Researcher: The target is a transferase family hexapeptide repeat protein from Streptomyces.

Target sequence: MISVCPVDHQGARRRIVRALGLPPHRYPAIVHRTAVIDPGCTVGHGTVLMPMVCVLPGVTIGDHVIVRPHTMMAADVVVRDYGTVAAQVFLGRRAVVEENAYVGAGAKVRGYASVGSGSVIGMGSPVLGHVPRGETWAGNPLRRLAPASRLTDRGPT

Starting minibinder: MQRYDFLKVQIGDRSYYIAYNEEEKEVFVFAEEDGILFIVAEDVSDEELSKLIREALDKNGIKI

In silico complex, binder last:
């Protein structure tokens, strides 16, 4: 079976932004009025925080990050540039989402866990430790997914 | 940090979010394709898209 993997979507934003070559001030942070951002947080340029996102103290959100509705980030979480955090995700205290990583809707990331650069976490998955860069993991319990045949042919996504 | 309300519009087969702040007279547009959001740069000159966005703002009573 060929599976449509969010990995293709994960690379598109970084590629498009780099191709446009616009200066950072063309990409202000866009924060929905209902989002809650506690003290000590940073939100980089080009980042979008969708409705009802909740960001606890000390969180660092980099540039061109997308955080979809109802996602909650506990204290001192780090989401690096081009990360995508889908809807209804929980990021536990001091969890790290590395550059260009994708965290699927409803995933729960344990405190201190990490999602490696360019990796993909499937919808609803519990992440209890470190997910290596470039890998796709999903399921409960969390398991590495073998690449589908189309995934071995992906470009700069 | 400025805050925005979002208006979602369907134009053709693509969804757009219009993020707006009436007080600051600011509008930003995102395209959504296959669950990915990306910002439409303000110097993208698609006159028809710009018209449709203005119509959506006017229809919803948003003064920008």
């Amino acid at each position: 079976m060929i599976s449509v993997c969010p990995v293709d979507h994960q690379g598109a934003r970084r590629r498009i932004v780099r191709a446009l070559g616009l200066p950072p001030h063309r990409y202000p942070a866009i924060v929905h009025r209902t989002a809650v951002i506690d003290p000590g947080c940073t939100v980089g340029h080009g980042t979008v925080l969708m409705p009802m996102v909740c960001v606890l103290p000390g969180v660092t959100i980099g540039d061109h990050v997308i955080v979809r509705p109802h996602t909650m980030m506990a204290a001192d979480v780090v989401v690096r540039d081009y990360g995508t955090v889908a809807a209804q995700v929980f990021l536990g205290r001091r969890a790290v989402v590395e550059e260009n990583a994708y965290v699927g809707a409803g995933a729960k990331v344990r405190g201190y866990a990490s999602v490696g650069s360019g990796s993909v976490i499937g919808m609803g998955s519990p992440v209890l430790g470190h997910v290596p860069r470039g890998e796709t993991w999903a399921g409960n319990p969390l398991r590495r997914l073998a690449p589908a045949s189309r995934l071995t042919d992906r470009g700069p996504t | 940090m400025q805050r925005y309300d979002f208006l979602k519009v369907q134009i053709g087969d693509r969804s757009y979010y219009i993020a707006y702040n009436e007080e600051e007279k600011e509008v930003f547009v995102f395209a959504e394709e296959d669950g990915i959001l990306f910002i439409v740069a303000e110097d993208v000159s698609d006159e028809e898209l710009s018209k449709l966005i203005r119509e959506a703002l006017d229809k919803n009573g948003i003064k920008i």

Modeller: All structures and effects on binding here are computed estimates, untested by experiment.

Researcher: Would swapping I36L in the binder be a gain or a loss for binding?

Modeller: Neither, by prediction. In this binder loop, isoleucine rests against target H9. Leucine keeps that contact and adds target Y102 as the pose shifts, but trading similar hydrophobic side chains brings no clear benefit. The starting design remains our template.

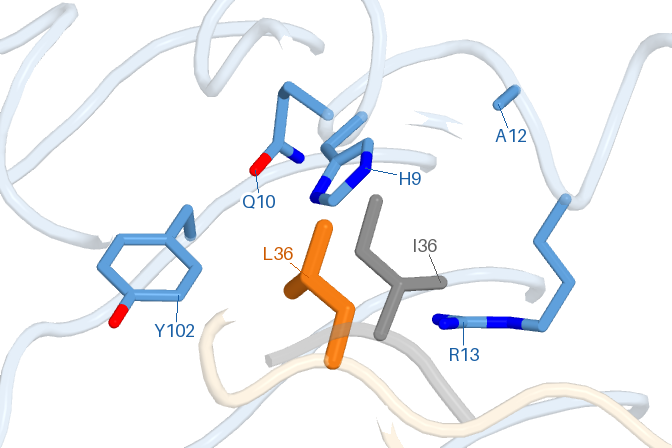
I36L near target H9, R13 and Y102, with the old side chain gray, the new one orange and target residues blue. Only one of the repeated predictions is pictured each time, with dashes for its possible hydrogen bonds; only those that persist from model to model count as bonds in the text.

Researcher: Would F28I with D43Y hurt how the binder sticks?

Modeller: No, likely no real effect. On the binder's third strand, isoleucine covers target P28 and I30 as phenylalanine did. Tyrosine forfeits the salt bridge from loop position 43 to target R26. The pose shifts, bringing binder F30 onto target M50 and binder I39 onto target I30, which may compensate. The template stays.

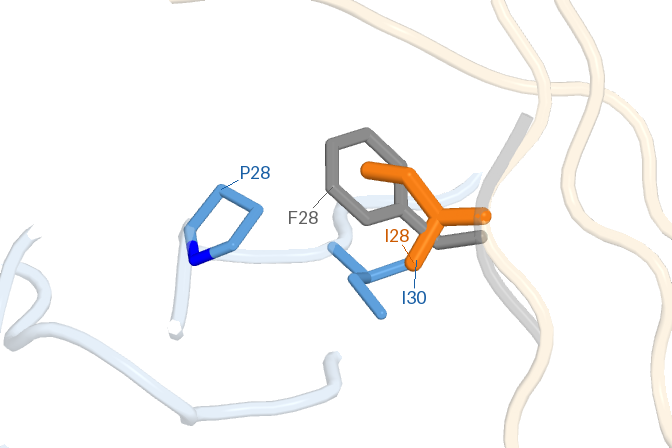
F28I beside target P28 and I30.

Researcher: Would you expect R3Y with E42L to loosen the hold?

Modeller: No, the predicted hold is about the same. Near the binder's N-terminus, tyrosine lies against target V31 and R33 as arginine did, but loses the hydrogen bond to the backbone of target A35. Binder E42 only grazed target R26, so leucine has little to give up. The pose moves, and neither swap is kept.

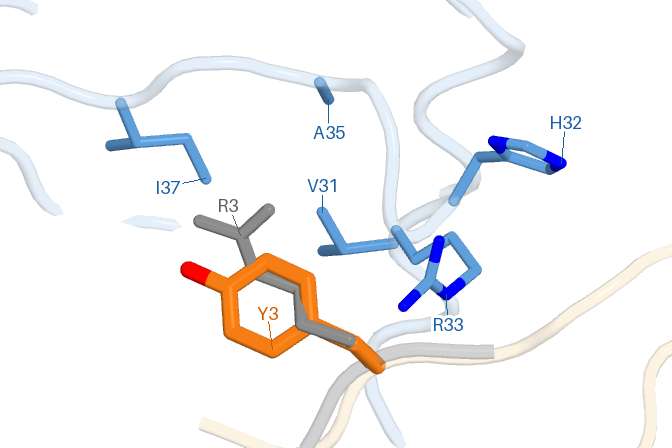
R3Y with target V31, R33 and A35.

Researcher: Does L37V with F38M reduce affinity?

Modeller: No, it raises predicted affinity. Binder L37 lay against target M50 and I66, whereas the smaller valine meets target I30 in a shifted pose. Neither residue at 38 makes steady contact. Binder F30 gains target M50, while binder D34 leaves target H9 and, along with binder I36, engages target R13. The loop may sit better this way, though neither swap can be credited alone. This becomes the template.

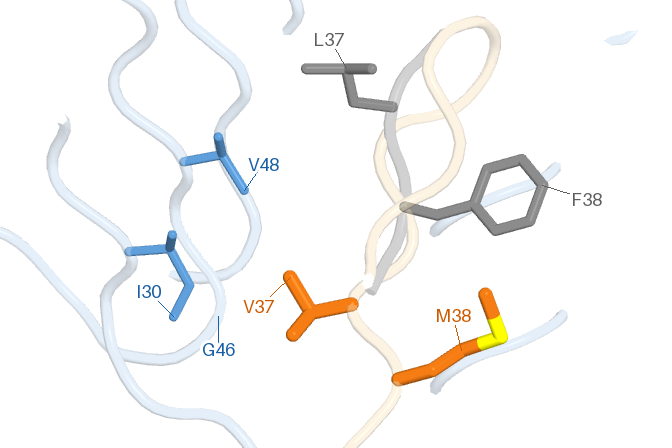
L37V and F38M near target I30, G46 and V48, with the old binder laid onto the new pose.

Researcher: Evaluate E32D, G35N, M38P and A41L together.

Modeller: Predicted affinity increases. Binder E32 made a backbone hydrogen bond to target R68, and the shorter aspartate forms a salt bridge with it. Where glycine hardly reached the target, N35 hydrogen-bonds to the backbone of target H9 and R13 and rests on A12 and R13. P38 gains hydrophobic contact with target I30 and V48, while position 41 still has no steady partner.

The pose shifts too, moving binder I36 to target I66 and binder V37 to target R13 and V17. Proline may also stiffen the loop, but the swaps share the credit. All four enter the template.

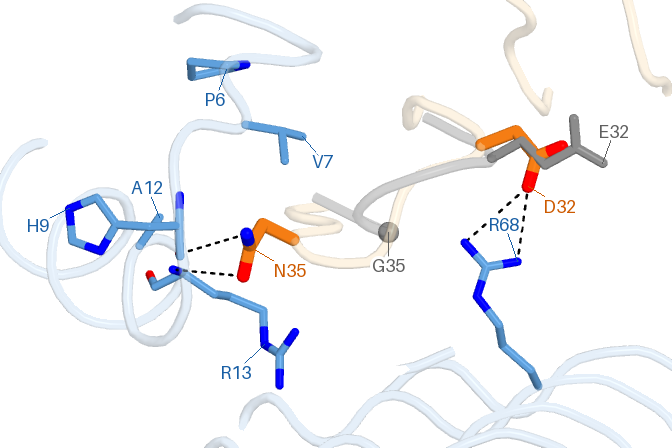
G35N and E32D near target H9, A12, R13 and R68, with the old binder laid onto the new pose.

Researcher: Claim: the R3Q, I39W variant binds better than the template. Agree or disagree?

Modeller: Disagree; it is predicted to bind worse. Glutamine keeps arginine's packing and its bond to target A35, but trades a hydrogen bond to the backbone of target R33 for one to H32. Bulky W39 meets target L20 and L22, whereas isoleucine met I2 and S3. Binder V37 loses target R13 and binder P38 loses target V48, so tryptophan may be unsettling the loop, though it isn't tested alone. We keep the template.

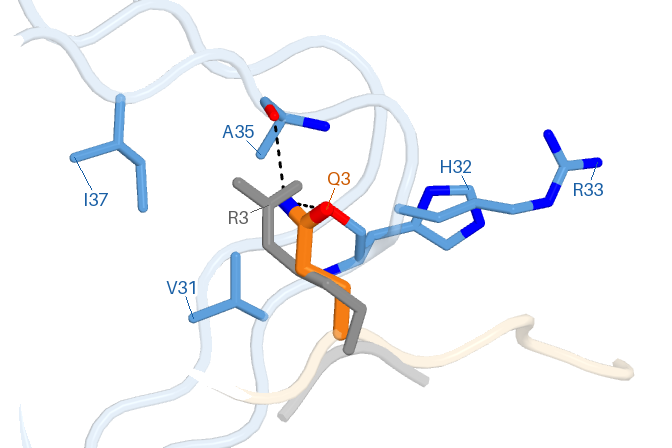
R3Q beside target V31, H32, R33 and A35.

Researcher: Would M1F, Y4N, Y16F and D32E be a gain or a loss?

Modeller: A large predicted loss. Binder F1 covers target V31, I37 and V43 just as methionine did. N4 retains tyrosine's contact with target I30 and its backbone pairing with V31 and R33, and position 16 has no steady contact either way. However, E32 gives up the salt bridge and only brushes target R68, and binder R3 loses its bond to target R33. Those losses may matter, as may removing the ring at 4, but the causes can't be separated. None is kept.

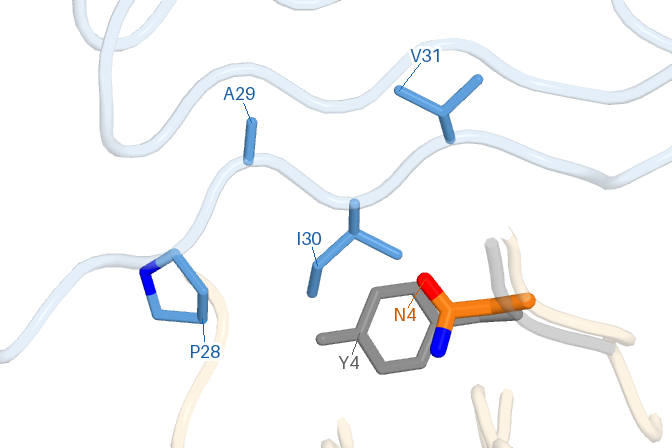
Y4N near target A29, I30 and V31.

Researcher: Would M1Y, D5L, D34V and N35W hurt binding?

Modeller: Yes, they're predicted to hurt badly, and the variant has no reliable placement, so I can't describe new contacts. In the template, binder M1 covers a hydrophobic patch, D5 and D34 form salt bridges with target R33 and R68, and N35 bonds to the target backbone. Replacing three polar partners with greasy side chains is a plausible cause. The template stands.

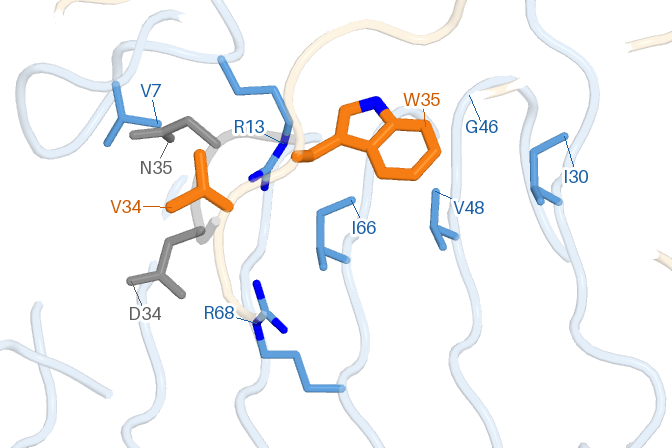
N35W and D34V near target V7, R13 and R68, with the variant laid onto the earlier design's pose.

Researcher: Would you expect N35H alone to loosen the hold?

Modeller: No, the modelled hold is essentially unchanged. Histidine only skims target H9 and R13, losing asparagine's hydrogen bonds to their backbone. Those bonds therefore seem dispensable, and are unlikely to explain the earlier four-swap gain by themselves. N35 stays.

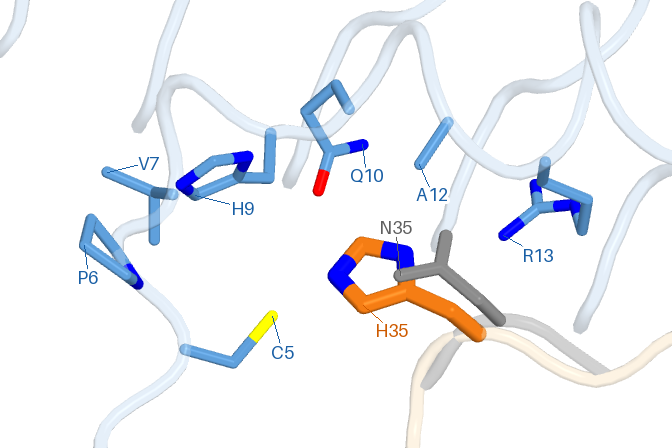
N35H near target H9, A12 and R13.

Researcher: Does P38E reduce affinity?

Modeller: Yes, predicted affinity falls. Proline sits against target I30 and V48, a nonpolar surface poorly suited to a carboxylate, and glutamate finds no steady contact. The pose shifts, with binder I36 losing target I66 and binder E33 losing its backbone bond to target R68. This suggests proline supplies both packing and loop shape, and it stays.

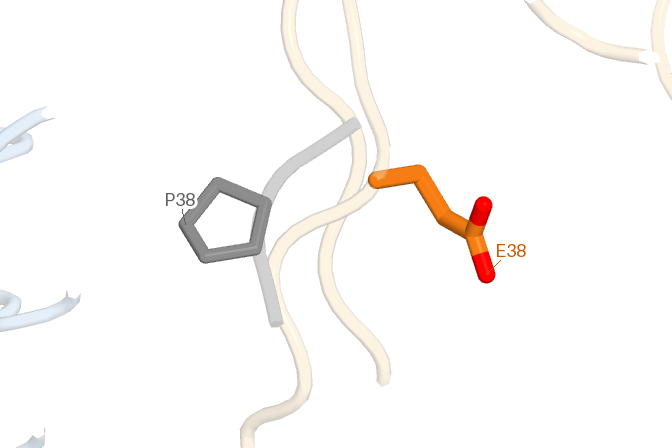
P38E, with the old binder laid onto the new pose and no target residue close enough to draw.

Researcher: Evaluate the effect of K8L.

Modeller: Computed affinity increases. Neither lysine nor leucine at this position on the binder's first strand touches the target steadily, so contacts don't explain it. Leucine might stabilize the binder's sheet, or removing a positive charge might suit this arginine-rich target, but both are guesses. K8L joins the template.

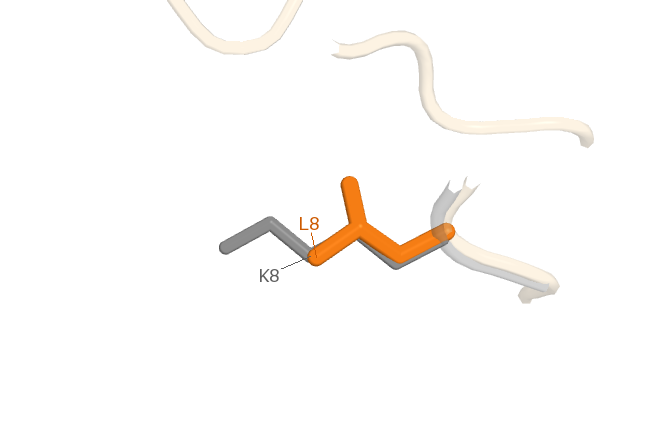
K8L, with no target residue close enough to draw.

Researcher: Claim: Y4F, D5K, R14V and A31Y make a better binder. Agree or disagree?

Modeller: Disagree; predicted binding is worse. Binder F4 preserves tyrosine's contacts. K5 still lies against target R33 but replaces a salt bridge with like charges side by side. On the second strand, valine loses arginine's hydrogen bond to the backbone of target V4, and Y31 loses alanine's faint touch on that residue. Binder R3 also drops its bonds to target H32 and R33. The charge reversal is a reasonable suspect, though not isolated. The template is unchanged.

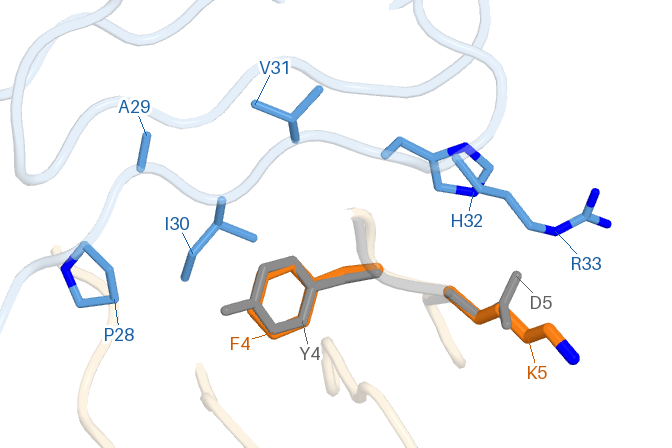
Y4F and D5K beside target I30, V31 and R33.

Researcher: Would Q2I with I36P be a gain or a loss?

Modeller: Neither, in the predictions. Binder position 2 hardly touches target V31 with either side chain, and proline at 36 rests on target I66 as isoleucine did. Binder R3 loses its bond to target H32 and binder V37 loses target R13, without evident cost. We carry neither forward.

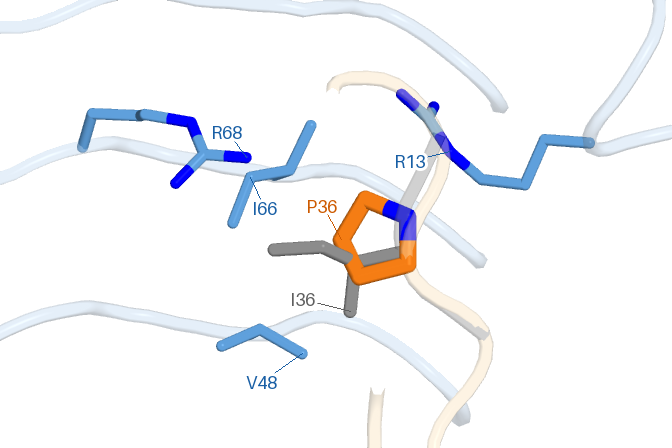
I36P near target R13, V48 and I66.

Researcher: Would I36A hurt how it sticks?

Modeller: No, likely no real effect. Alanine is too short to do more than graze target I66 and R13, and binder E33 loses its bond to target R68. Meanwhile binder D34 gains target T84 and binder V37 gains target Y27. With leucine and proline also tolerated, position 36 looks permissive. Isoleucine stays.

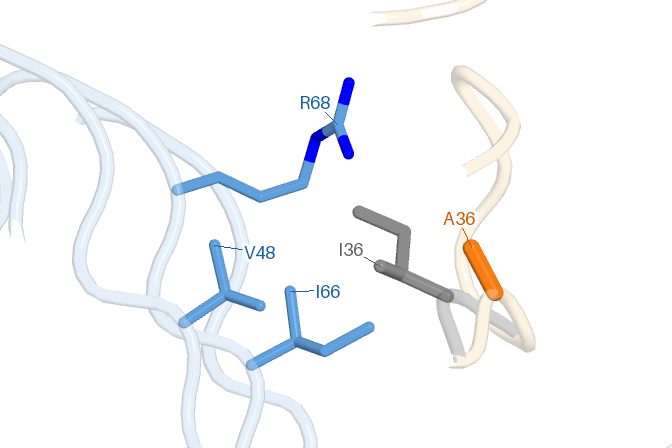
I36A near target V48, I66 and R68.

Researcher: Would you expect F28M to loosen the hold?

Modeller: Yes, the predicted hold loosens sharply. Methionine touches target P28 and I30 just as phenylalanine does, so the contacts don't account for it. An aromatic ring isn't clearly required, since isoleucine was tolerated alongside D43Y on the starting design. Perhaps flexible methionine supports this strand less well than either stiffer side chain. F28 remains.

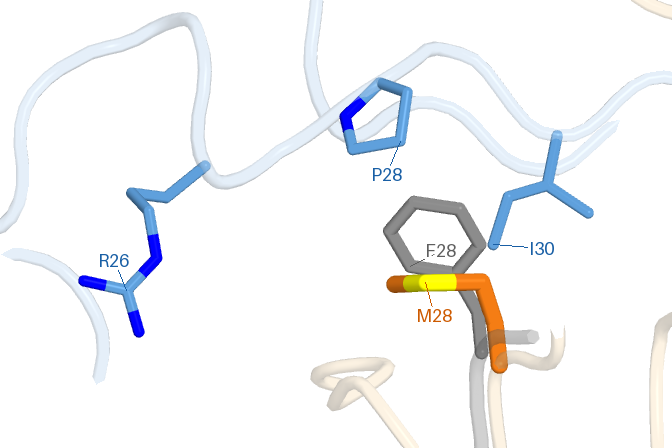
F28M beside target R26, P28 and I30.

Researcher: Does N35I with P38F reduce affinity?

Modeller: Yes, the predicted drop is large. In this template, binder N35 rests on target V7 and hydrogen-bonds to its backbone, while P38 covers target I30 and V48. Neither replacement makes steady contact. The pose shifts, and binder E33, D34 and I36 lose target R68, R13 and I66, respectively. Hydrophobicity alone seems insufficient here. Losing proline may again disturb the loop, though N35I could contribute. The template holds.

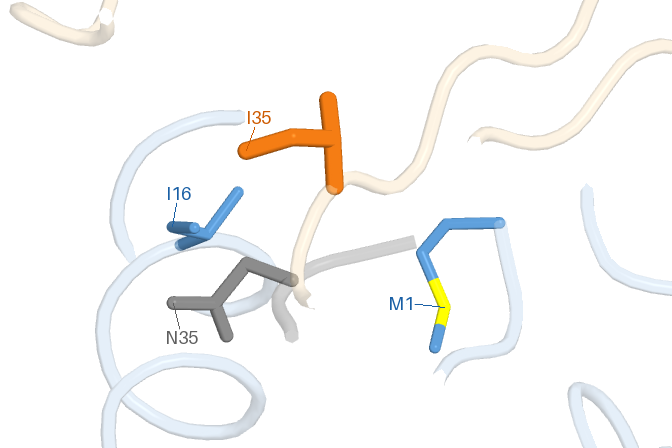
N35I near target M1 and I16, with the old binder laid onto the new pose.

Researcher: Evaluate D13G with V40A.

Modeller: No discernible effect on predicted affinity. Binder loop position 13 has no steady contact before or after, and alanine at 40 gives up only a glancing touch on target R26. Binder I39 gains target L20 without clear benefit. Neither swap is adopted.

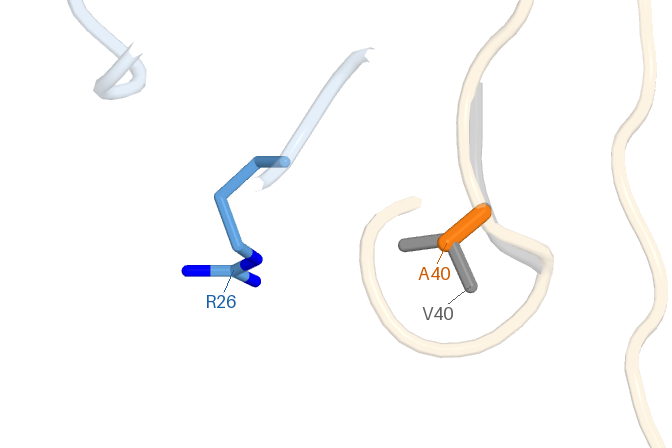
V40A near target R26.

Researcher: Which design comes out best overall?

Modeller: The template carrying K8L, E32D, G35N, L37V, F38P and A41L relative to the start. It is predicted to bind far better than the starting design, with a confidently modelled interface.

Final sequence: MQRYDFLLVQIGDRSYYIAYNEEEKEVFVFADEDNIVPIVLEDVSDEELSKLIREALDKNGIKI

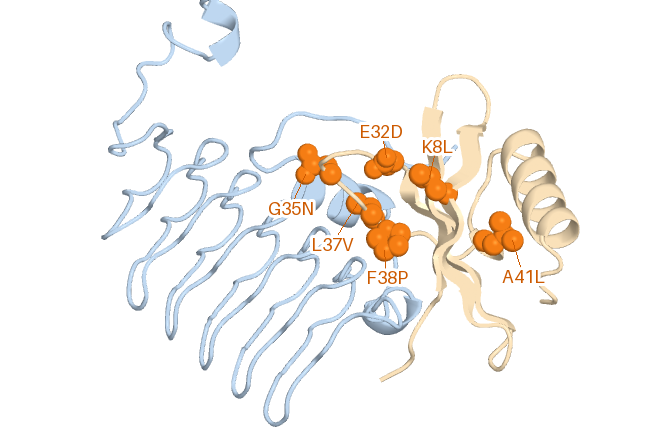
The final complex, with the target pale blue, the binder pale orange and side chains that differ from the start as orange spheres.

Researcher: What does this target want from a binder?

Modeller: The predictions favor a hydrophobic center. Binder F6, Y17, F28 and F30 together cover target P28, I30, V48, M50 and P51. At the N-terminus, binder M1 covers target V31, I37 and V43, binder Y4 pairs backbone to backbone with target V31 and R33, and binder R3 adds hydrogen bonds.

They also favor acidic partners for the target's arginines, notably binder D5 for R33 and binder D32 for R68, although that evidence comes from combined swaps. The bridge from binder D43 to target R26 seems less necessary.

In the binder's contact loop, they favor proline at 38 against target I30 and V48, valine at 37 against target R13, I16 and V17, and a polar residue at 35. Position 36 tolerates variety, and leucine beats lysine at 8 despite making no steady contact.

They argue against methionine at 28 and glutamate at 38 and, less directly, against phenylalanine at 38, tryptophan at 39, lysine at 5, or replacing the polar contacts with hydrophobic side chains.